Side-chain replacements in a minibinder against a PTS subunit

The target was PTS sugar transporter subunit IIA from Bacillota.

Target sequence: MPKEAINEDEDEELVFNENNENFVSPAKGKIVALENVPDETFSKKMLGDGFAIDIIDGKIVSPISGKLETVFSSGHAFGIKGTNGEVLIHVGIDTVALNGDGFDVAVKQGDMVKQGDVLVNVDLKRIHELGKSTLTMVLFPDGKKVNILDINKDVKIGQRICVE

Starting binder, the first reference: MLKKKRIIEISFGEKSVIYDAKNRKIDESDDSTMVLGYLAKRLADNPEKSKKLVKLLEENGITVEFIEEEEQ

Here is the predicted structure of the unmutated complex.
């Protein structure tokens, strides 16, 4: 018989929110420092500070509760405004050019979403066949500074991420 | 009459984008054009924070100009 199983019910009550707002990873993958994103639009912080996730699963969820202020017509990017902040999620690099191919959007501009609600299901294989990266940027255009201790670590959907 | 600032010109390097707040449409031609348009939309949607937001953008090399409409 196998030995005692690893306890899978880890401490899930940890809450990051210096402004009383939880922030969780919108995707499953490996965290990449923003300066290492191979596109100056993101790595030069035009959209503010942030990080990227080298995603391994196409399910993308909202990292905060709030209003979808902007859903881009290609379904590759989402602007969400919560009570204490704003986040922009941008799936891939130059994926605006795909005109929605590979993006199964679950939301509409103006919707109210809860943390963890699905925004889009991305067909990673299709995006890669079309020659595009699926590296996904998480950006804070309201000026929040990102202090990520988890660079190069794996994250899962809903995992707490420390954001200043 | 009070002038209304409906037009925002936003620039990074040699790239410049015009955003019309009445229109509220973001030019999605490529990532950098889309990004500049999104930033302009945020300025237009948050007039109470515009000075702070402009300062943050300028620290990142982004120039913002608010253009007044000619209305009588």
């Amino acid at each position: 018989m196998p030995k005692e199983a690893i306890n899978e019910d880890e401490d899930e009550e940890l809450v990051f929110n210096e402004n009383n707002e939880n922030f969780v990873s919108p995707a499953k993958g490996k965290i990449v420092a923003l300066e290492n994103v191979p596109d100056e639009t993101f790595s030069k912080k035009m959209l503010g500070d942030g990080f990227a996730i080298d995603i391994i699963d196409g399910k993308i969820v909202s990292p905060i509760s709030g209003k979808l202020e902007t859903v881009f017509s290609s379904g590759h990017a989402f602007g969400i405004k919560g009570t204490n902040g704003e986040v922009l999620i941008h799936v891939g690099i130059d994926t605006v050019a795909l005109n929605g191919d590979g993006f199964d959007v679950a939301v509409k501009q103006g919707d109210m979403v809860k943390q963890g609600d699905v925004l889009v299901n991305v067909d990673l294989k299709r995006i890669h066949e079309l020659g595009k990266s699926t590296l996904t940027m998480v950006l804070f255009p309201d000026g929040k500074k990102v202090n990520i201790l988890d660079i190069n670590k794996d994250v899962k959907i809903g995992q707490r991420i420390c954001v200043e | 009459m009070l002038k209304k600032k409906r037009i925002i010109e936003i620039s990074f390097g040699e790239k410049s984008v015009i955003y019309d707040a009445k229109n509220r449409k973001i030019d999605e031609s490529d990532d950098s054009t889309m990004v500049l348009g999104y930033l302009a939309k945020r300025l237009a949607d948050n007039p109470e924070k515009s000075k702070k937001l402009v300062k943050l953008l300028e620290e990142n090399g982004i120039t913002v100009e608010f253009i007044e409409e000619e209305e009588q």

All structures and binding outcomes here were computed, and none was measured.

The first mutant carried V35A in binder helix 1, where valine packed against target T41, M46 and L47. It was a better predicted binder and became the reference. Alanine touched only L47, so the smaller side chain may have let the helix settle more comfortably.

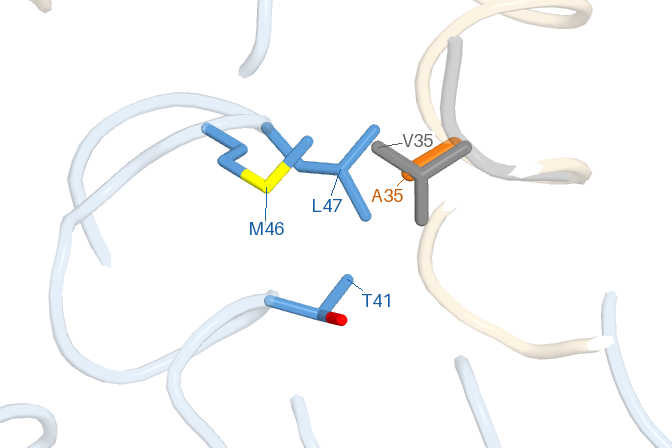
V35A with target T41, M46 and L47 (old side chain gray, new orange, target blue). Here and below, any dashes link polar atoms that lie close in one sampled model; the discussion ignores those that don't recur across predictions.

E28L+D31M+M34R+A35S altered a binder loop and helix 1. E28 had hydrogen-bonded to target S73 and D31 to H90 and the D94 backbone, while M34 touched F72 and H90, and A35 touched L47. Predicted binding was far weaker, with no reliable placement. Losing hydrogen-bonding groups while making packing positions polar probably hurt.

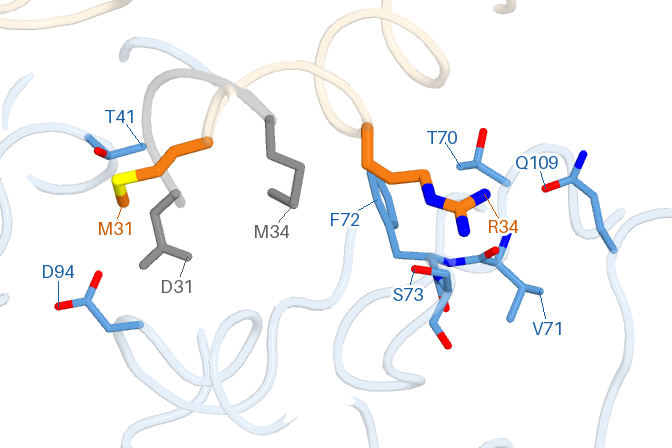
D31M and M34R overlaid on the reference pose, near target T41, F72, S73 and D94.

R42K replaced a helix 1 arginine that formed a salt bridge with target E86 and hydrogen-bonded to the P141 backbone. Predicted binding was essentially unchanged, and the reference stayed. Lysine kept the salt bridge and the packing on P141, suggesting that the lost hydrogen bond mattered little.

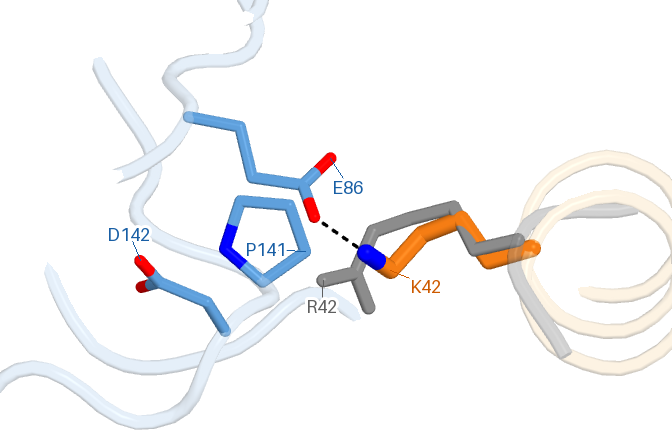
R42K with target E86, P141 and D142.

In F12Y+L53I, the strand 1 phenylalanine had rested on target K44 and M46, while the helix 2 leucine had no persistent target contact. Predicted binding was stronger, and both replacements were kept. Y12 touched only M46, I53 stayed clear of the target, and binder M34 gained target H76. These small shifts did not explain the improvement.

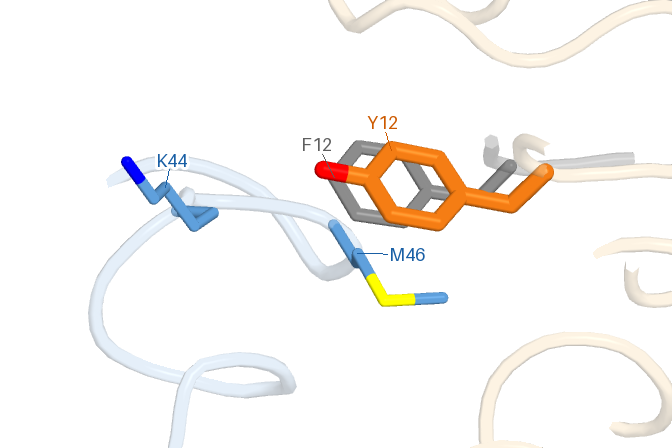
F12Y with target K44 and M46.

M34S+L56Y replaced the methionine lying against target F72, H76 and H90 and a helix 2 leucine touching D142 and G143. This was a much poorer predicted binder, with no dependable pose. Serine may have been too short to cover the rings, or tyrosine too bulky for its site.

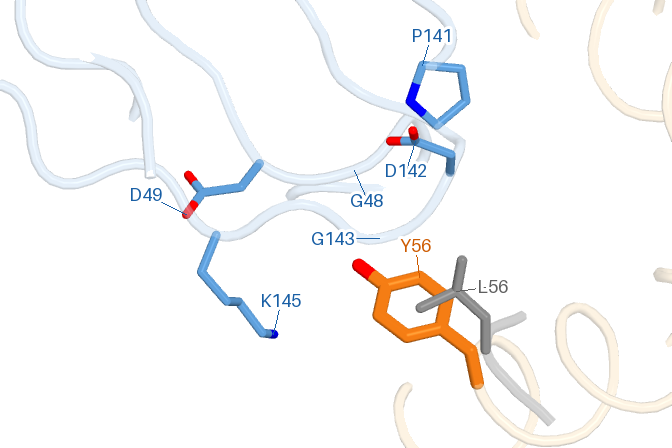
L56Y overlaid on the reference pose, near target G48, D142, G143 and K145.

M34K+Y38L changed the same methionine and the tyrosine one turn along, which packed against target T70, F72, G79, L88 and P141. Predicted binding became far weaker, and the model could not place the binder with confidence. Adding a charge and removing a broad ring plausibly spoiled the packing around F72.

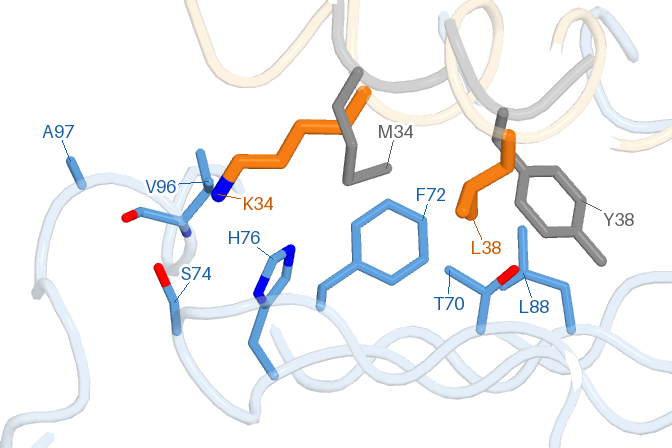
Y38L and M34K overlaid on the reference pose, near target T70, F72, H76 and L88.

D30E+D31N lay at the start of helix 1. D30 grazed target V96, while D31 hydrogen-bonded to H90 and the D94 backbone, close to the acidic side chains of D39 and D94. The mutant was a far poorer predicted binder, and its pose was uncertain. Accepting hydrogen bonds may have mattered more at 31 than avoiding like charges, although D30E could also have contributed.

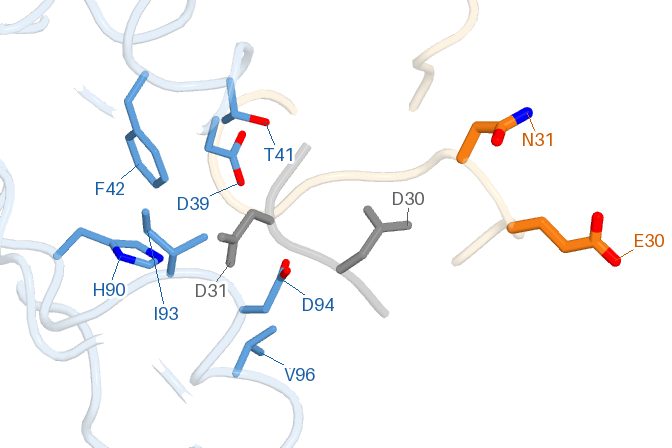
D31N and D30E overlaid on the reference pose, near target D39, H90, D94 and V96.

M34E+R42L replaced the methionine on target F72, H76 and H90 and the arginine paired with E86. Predicted binding was much weaker. E34 hydrogen-bonded to both histidines, but L42 only brushed E86 and P141, and binder I26 and E28 lost their packing on F72. The new bonds may not have repaid the cost of burying a charge.

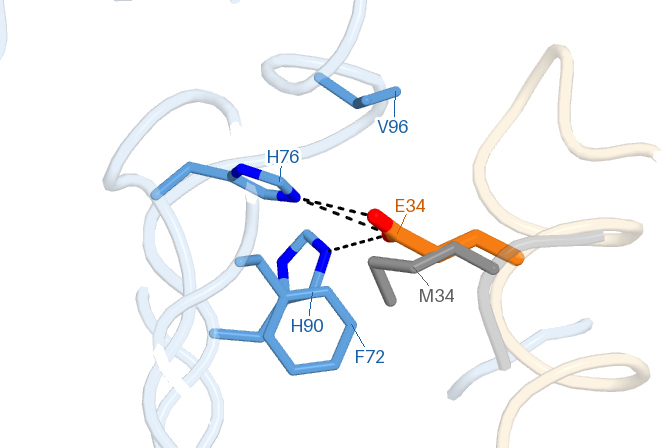
M34E with target F72, H76, H90 and V96.

In A35S+L39I+L56M+I62T, binder A35 and L39 had touched target L47, L56 had touched D142 and G143, and the loop residue I62 had touched M46. A far poorer predicted binder resulted, without a trustworthy pose. New hydroxyl groups facing nonpolar M46 and L47 were a possible cause.

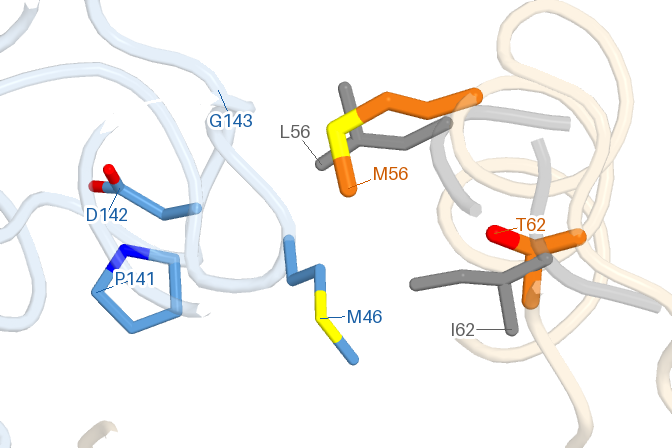
L56M and I62T overlaid on the reference pose, near target M46, D142 and G143.

E28F+D31Y+A35I+L36W replaced the binder's hydrogen-bond partners for target S73 and H90, along with residues packing on L47 and M46. Predicted binding was far weaker. The pose shifted: I35 reached F72 and H90 and W36 hydrogen-bonded to T41, but Y31 lay on V96 and A97, and F28 had no steady partner. The added bulk probably displaced the helix, pulling binder M34 off F72.

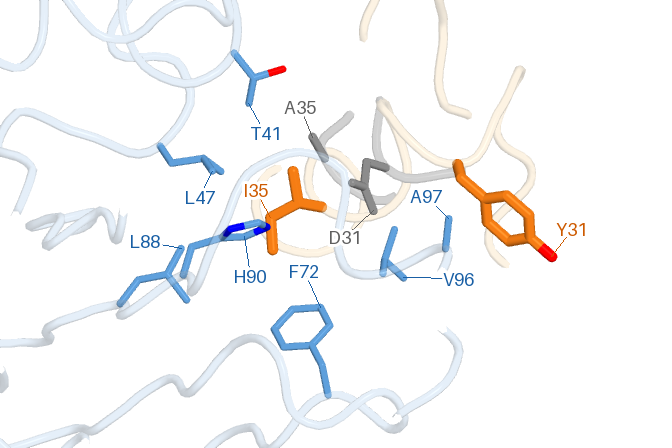
D31Y and A35I near target L47, F72, H90 and V96, with the old binder overlaid on the new pose.

S32L enlarged a helix 1 serine that only skimmed target T41 and M46. The mutant was a poorer predicted binder. Leucine packed on M46 and binder E28 gained hydrogen bonds to target S74, while binder L56 lost D142. The larger side chain may have nudged the binder out of its best fit.

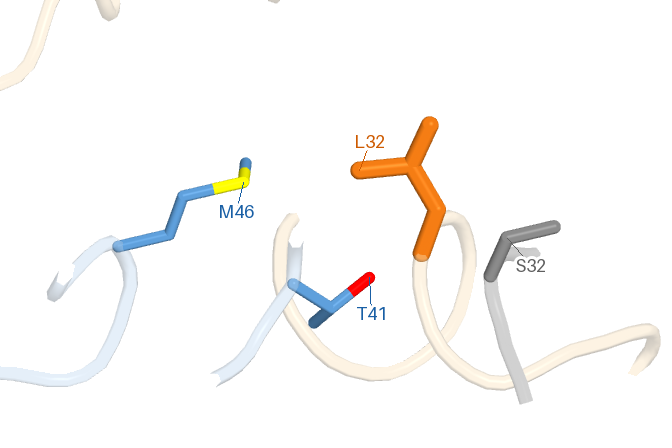
S32L with target T41 and M46.

I26V+E28N+M34F+L56Y changed three binder residues gathered around target F72, plus the leucine on D142 and G143. Predicted binding proved much weaker. F34 packed widely, reaching L47 and A77, and Y56 touched G48 and G143, but V26 lost contact and N28 merely grazed V96. The extra packing apparently could not offset losing the loop's hold on F72 and S73.

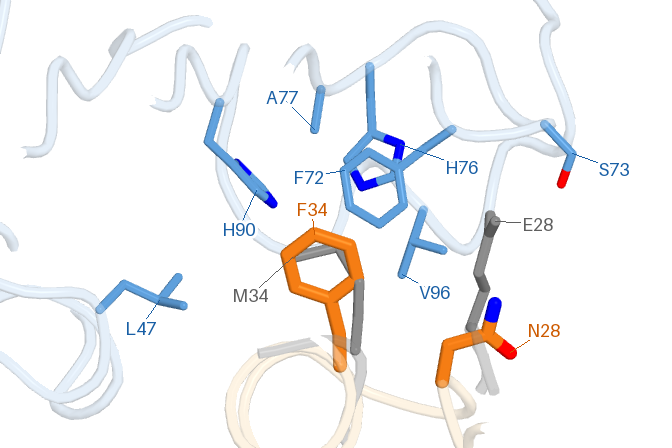
M34F and E28N with target L47, F72, S73, H76 and H90.

In S16T+L39M+R42V+K52R, binder L39 had touched target L47 and R42 had paired with E86, while S16 in strand 2 and K52 in helix 2 had no lasting target contacts. This was a better predicted binder and became the reference. M39 spanned L47 and P141, V42 packed on P141, and T16 stayed clear. R52 and binder K49 formed salt bridges with target D142, and binder Y12 hydrogen-bonded to E40. These gains may together have outweighed the lost E86 bridge.

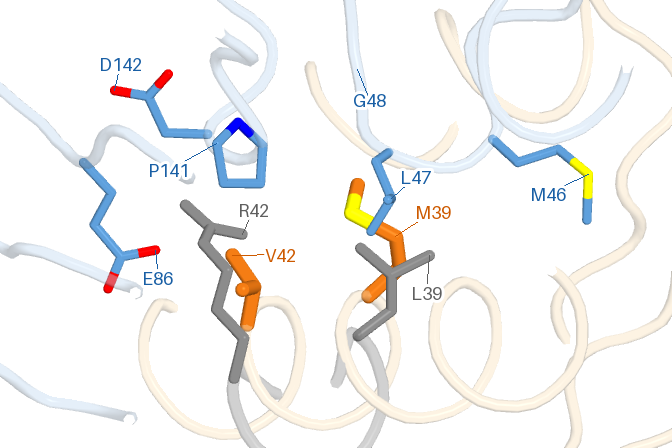
R42V and L39M with target L47, E86, P141 and D142.

N60Q lengthened a helix 2 residue resting on target K44 and K45. Predicted binding stayed about the same, so the reference stood. Q60 touched only K44, and binder R52 traded its bonds with target D142 for a hydrogen bond to the G143 backbone. This edge seemed to tolerate rearrangement.

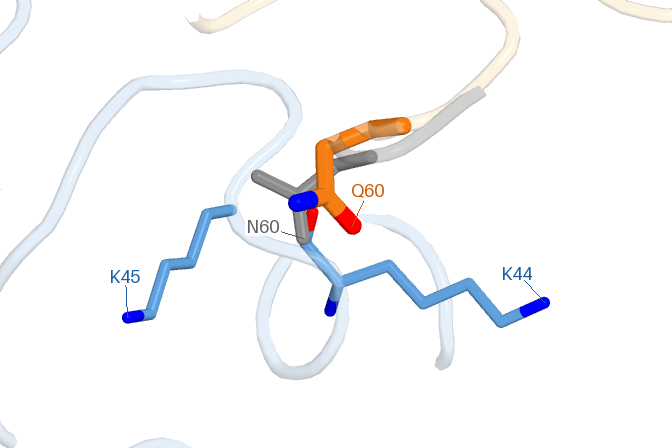
N60Q with target K44 and K45.

I53L restored the original leucine where isoleucine now touched target D142. The mutant was neither a better nor a poorer predicted binder, and I53 was retained. Leucine made the same contact, and binder R52 again shifted to the G143 backbone. This tolerance hinted that F12Y drove the earlier paired gain, although the background had since changed.

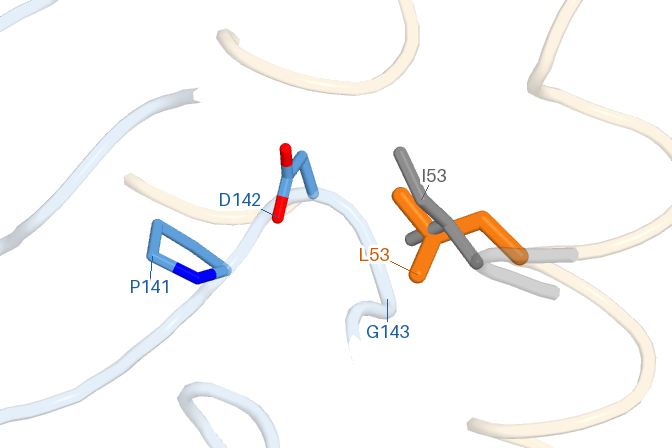
I53L with target P141, D142 and G143.

K5A+I10A shortened a binder loop residue and a strand 1 residue, neither in regular contact with the target. Predicted binding was far weaker, and no convincing pose emerged. Interface contacts offered no explanation, but losing the isoleucine may have loosened the binder's own fold.

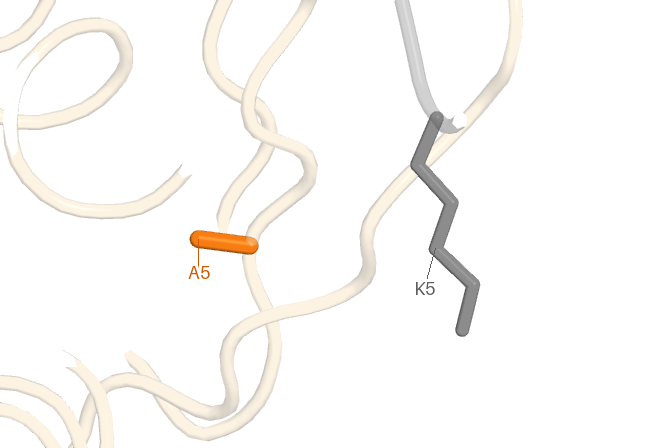
K5A overlaid on the reference pose, with no target residue near enough to draw.

The best design carried V35A, F12Y+L53I and S16T+L39M+R42V+K52R. It was a far better predicted binder than the start, with a confidently modelled interface.

Final binder: MLKKKRIIEISYGEKTVIYDAKNRKIDESDDSTMALGYMAKVLADNPEKSKRIVKLLEENGITVEFIEEEEQ

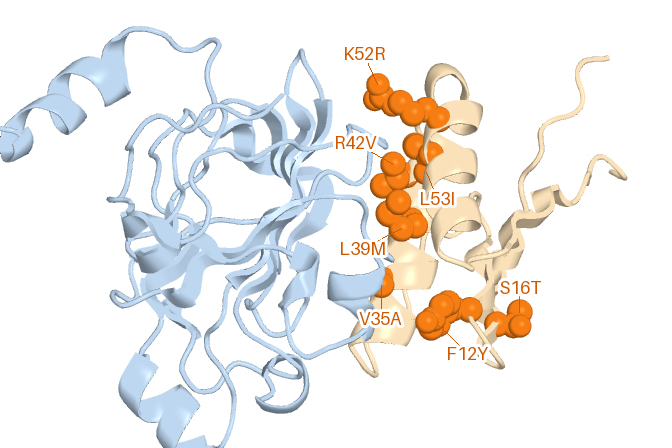
The final complex, with the target pale blue, the binder pale orange and side chains changed from the start as orange spheres.

The predictions favored a closely fitted helix 1 across target M46, L47, F72, L88 and P141. On the binder, this meant small residues at 32 and 35, methionine at 34, tyrosine at 38 and nonpolar side chains at 36, 39 and 62. The best designs also kept E28 and D31 as hydrogen-bond acceptors for target S73, H90 and the D94 backbone. At the edges, the final design set Y12 beside target E40 and M46, and basic residues at 49 and 52 beside D142, while binder positions 42, 53 and 60 allowed some variation.

The predictions disfavored extra bulk near the start of helix 1, polar groups facing the nonpolar patches, loss of the acids at binder 28 and 31, and trimming residues that may support the fold. Most of these preferences were inferred from combined replacements, so the clearest evidence was for keeping binder positions 32 and 35 small.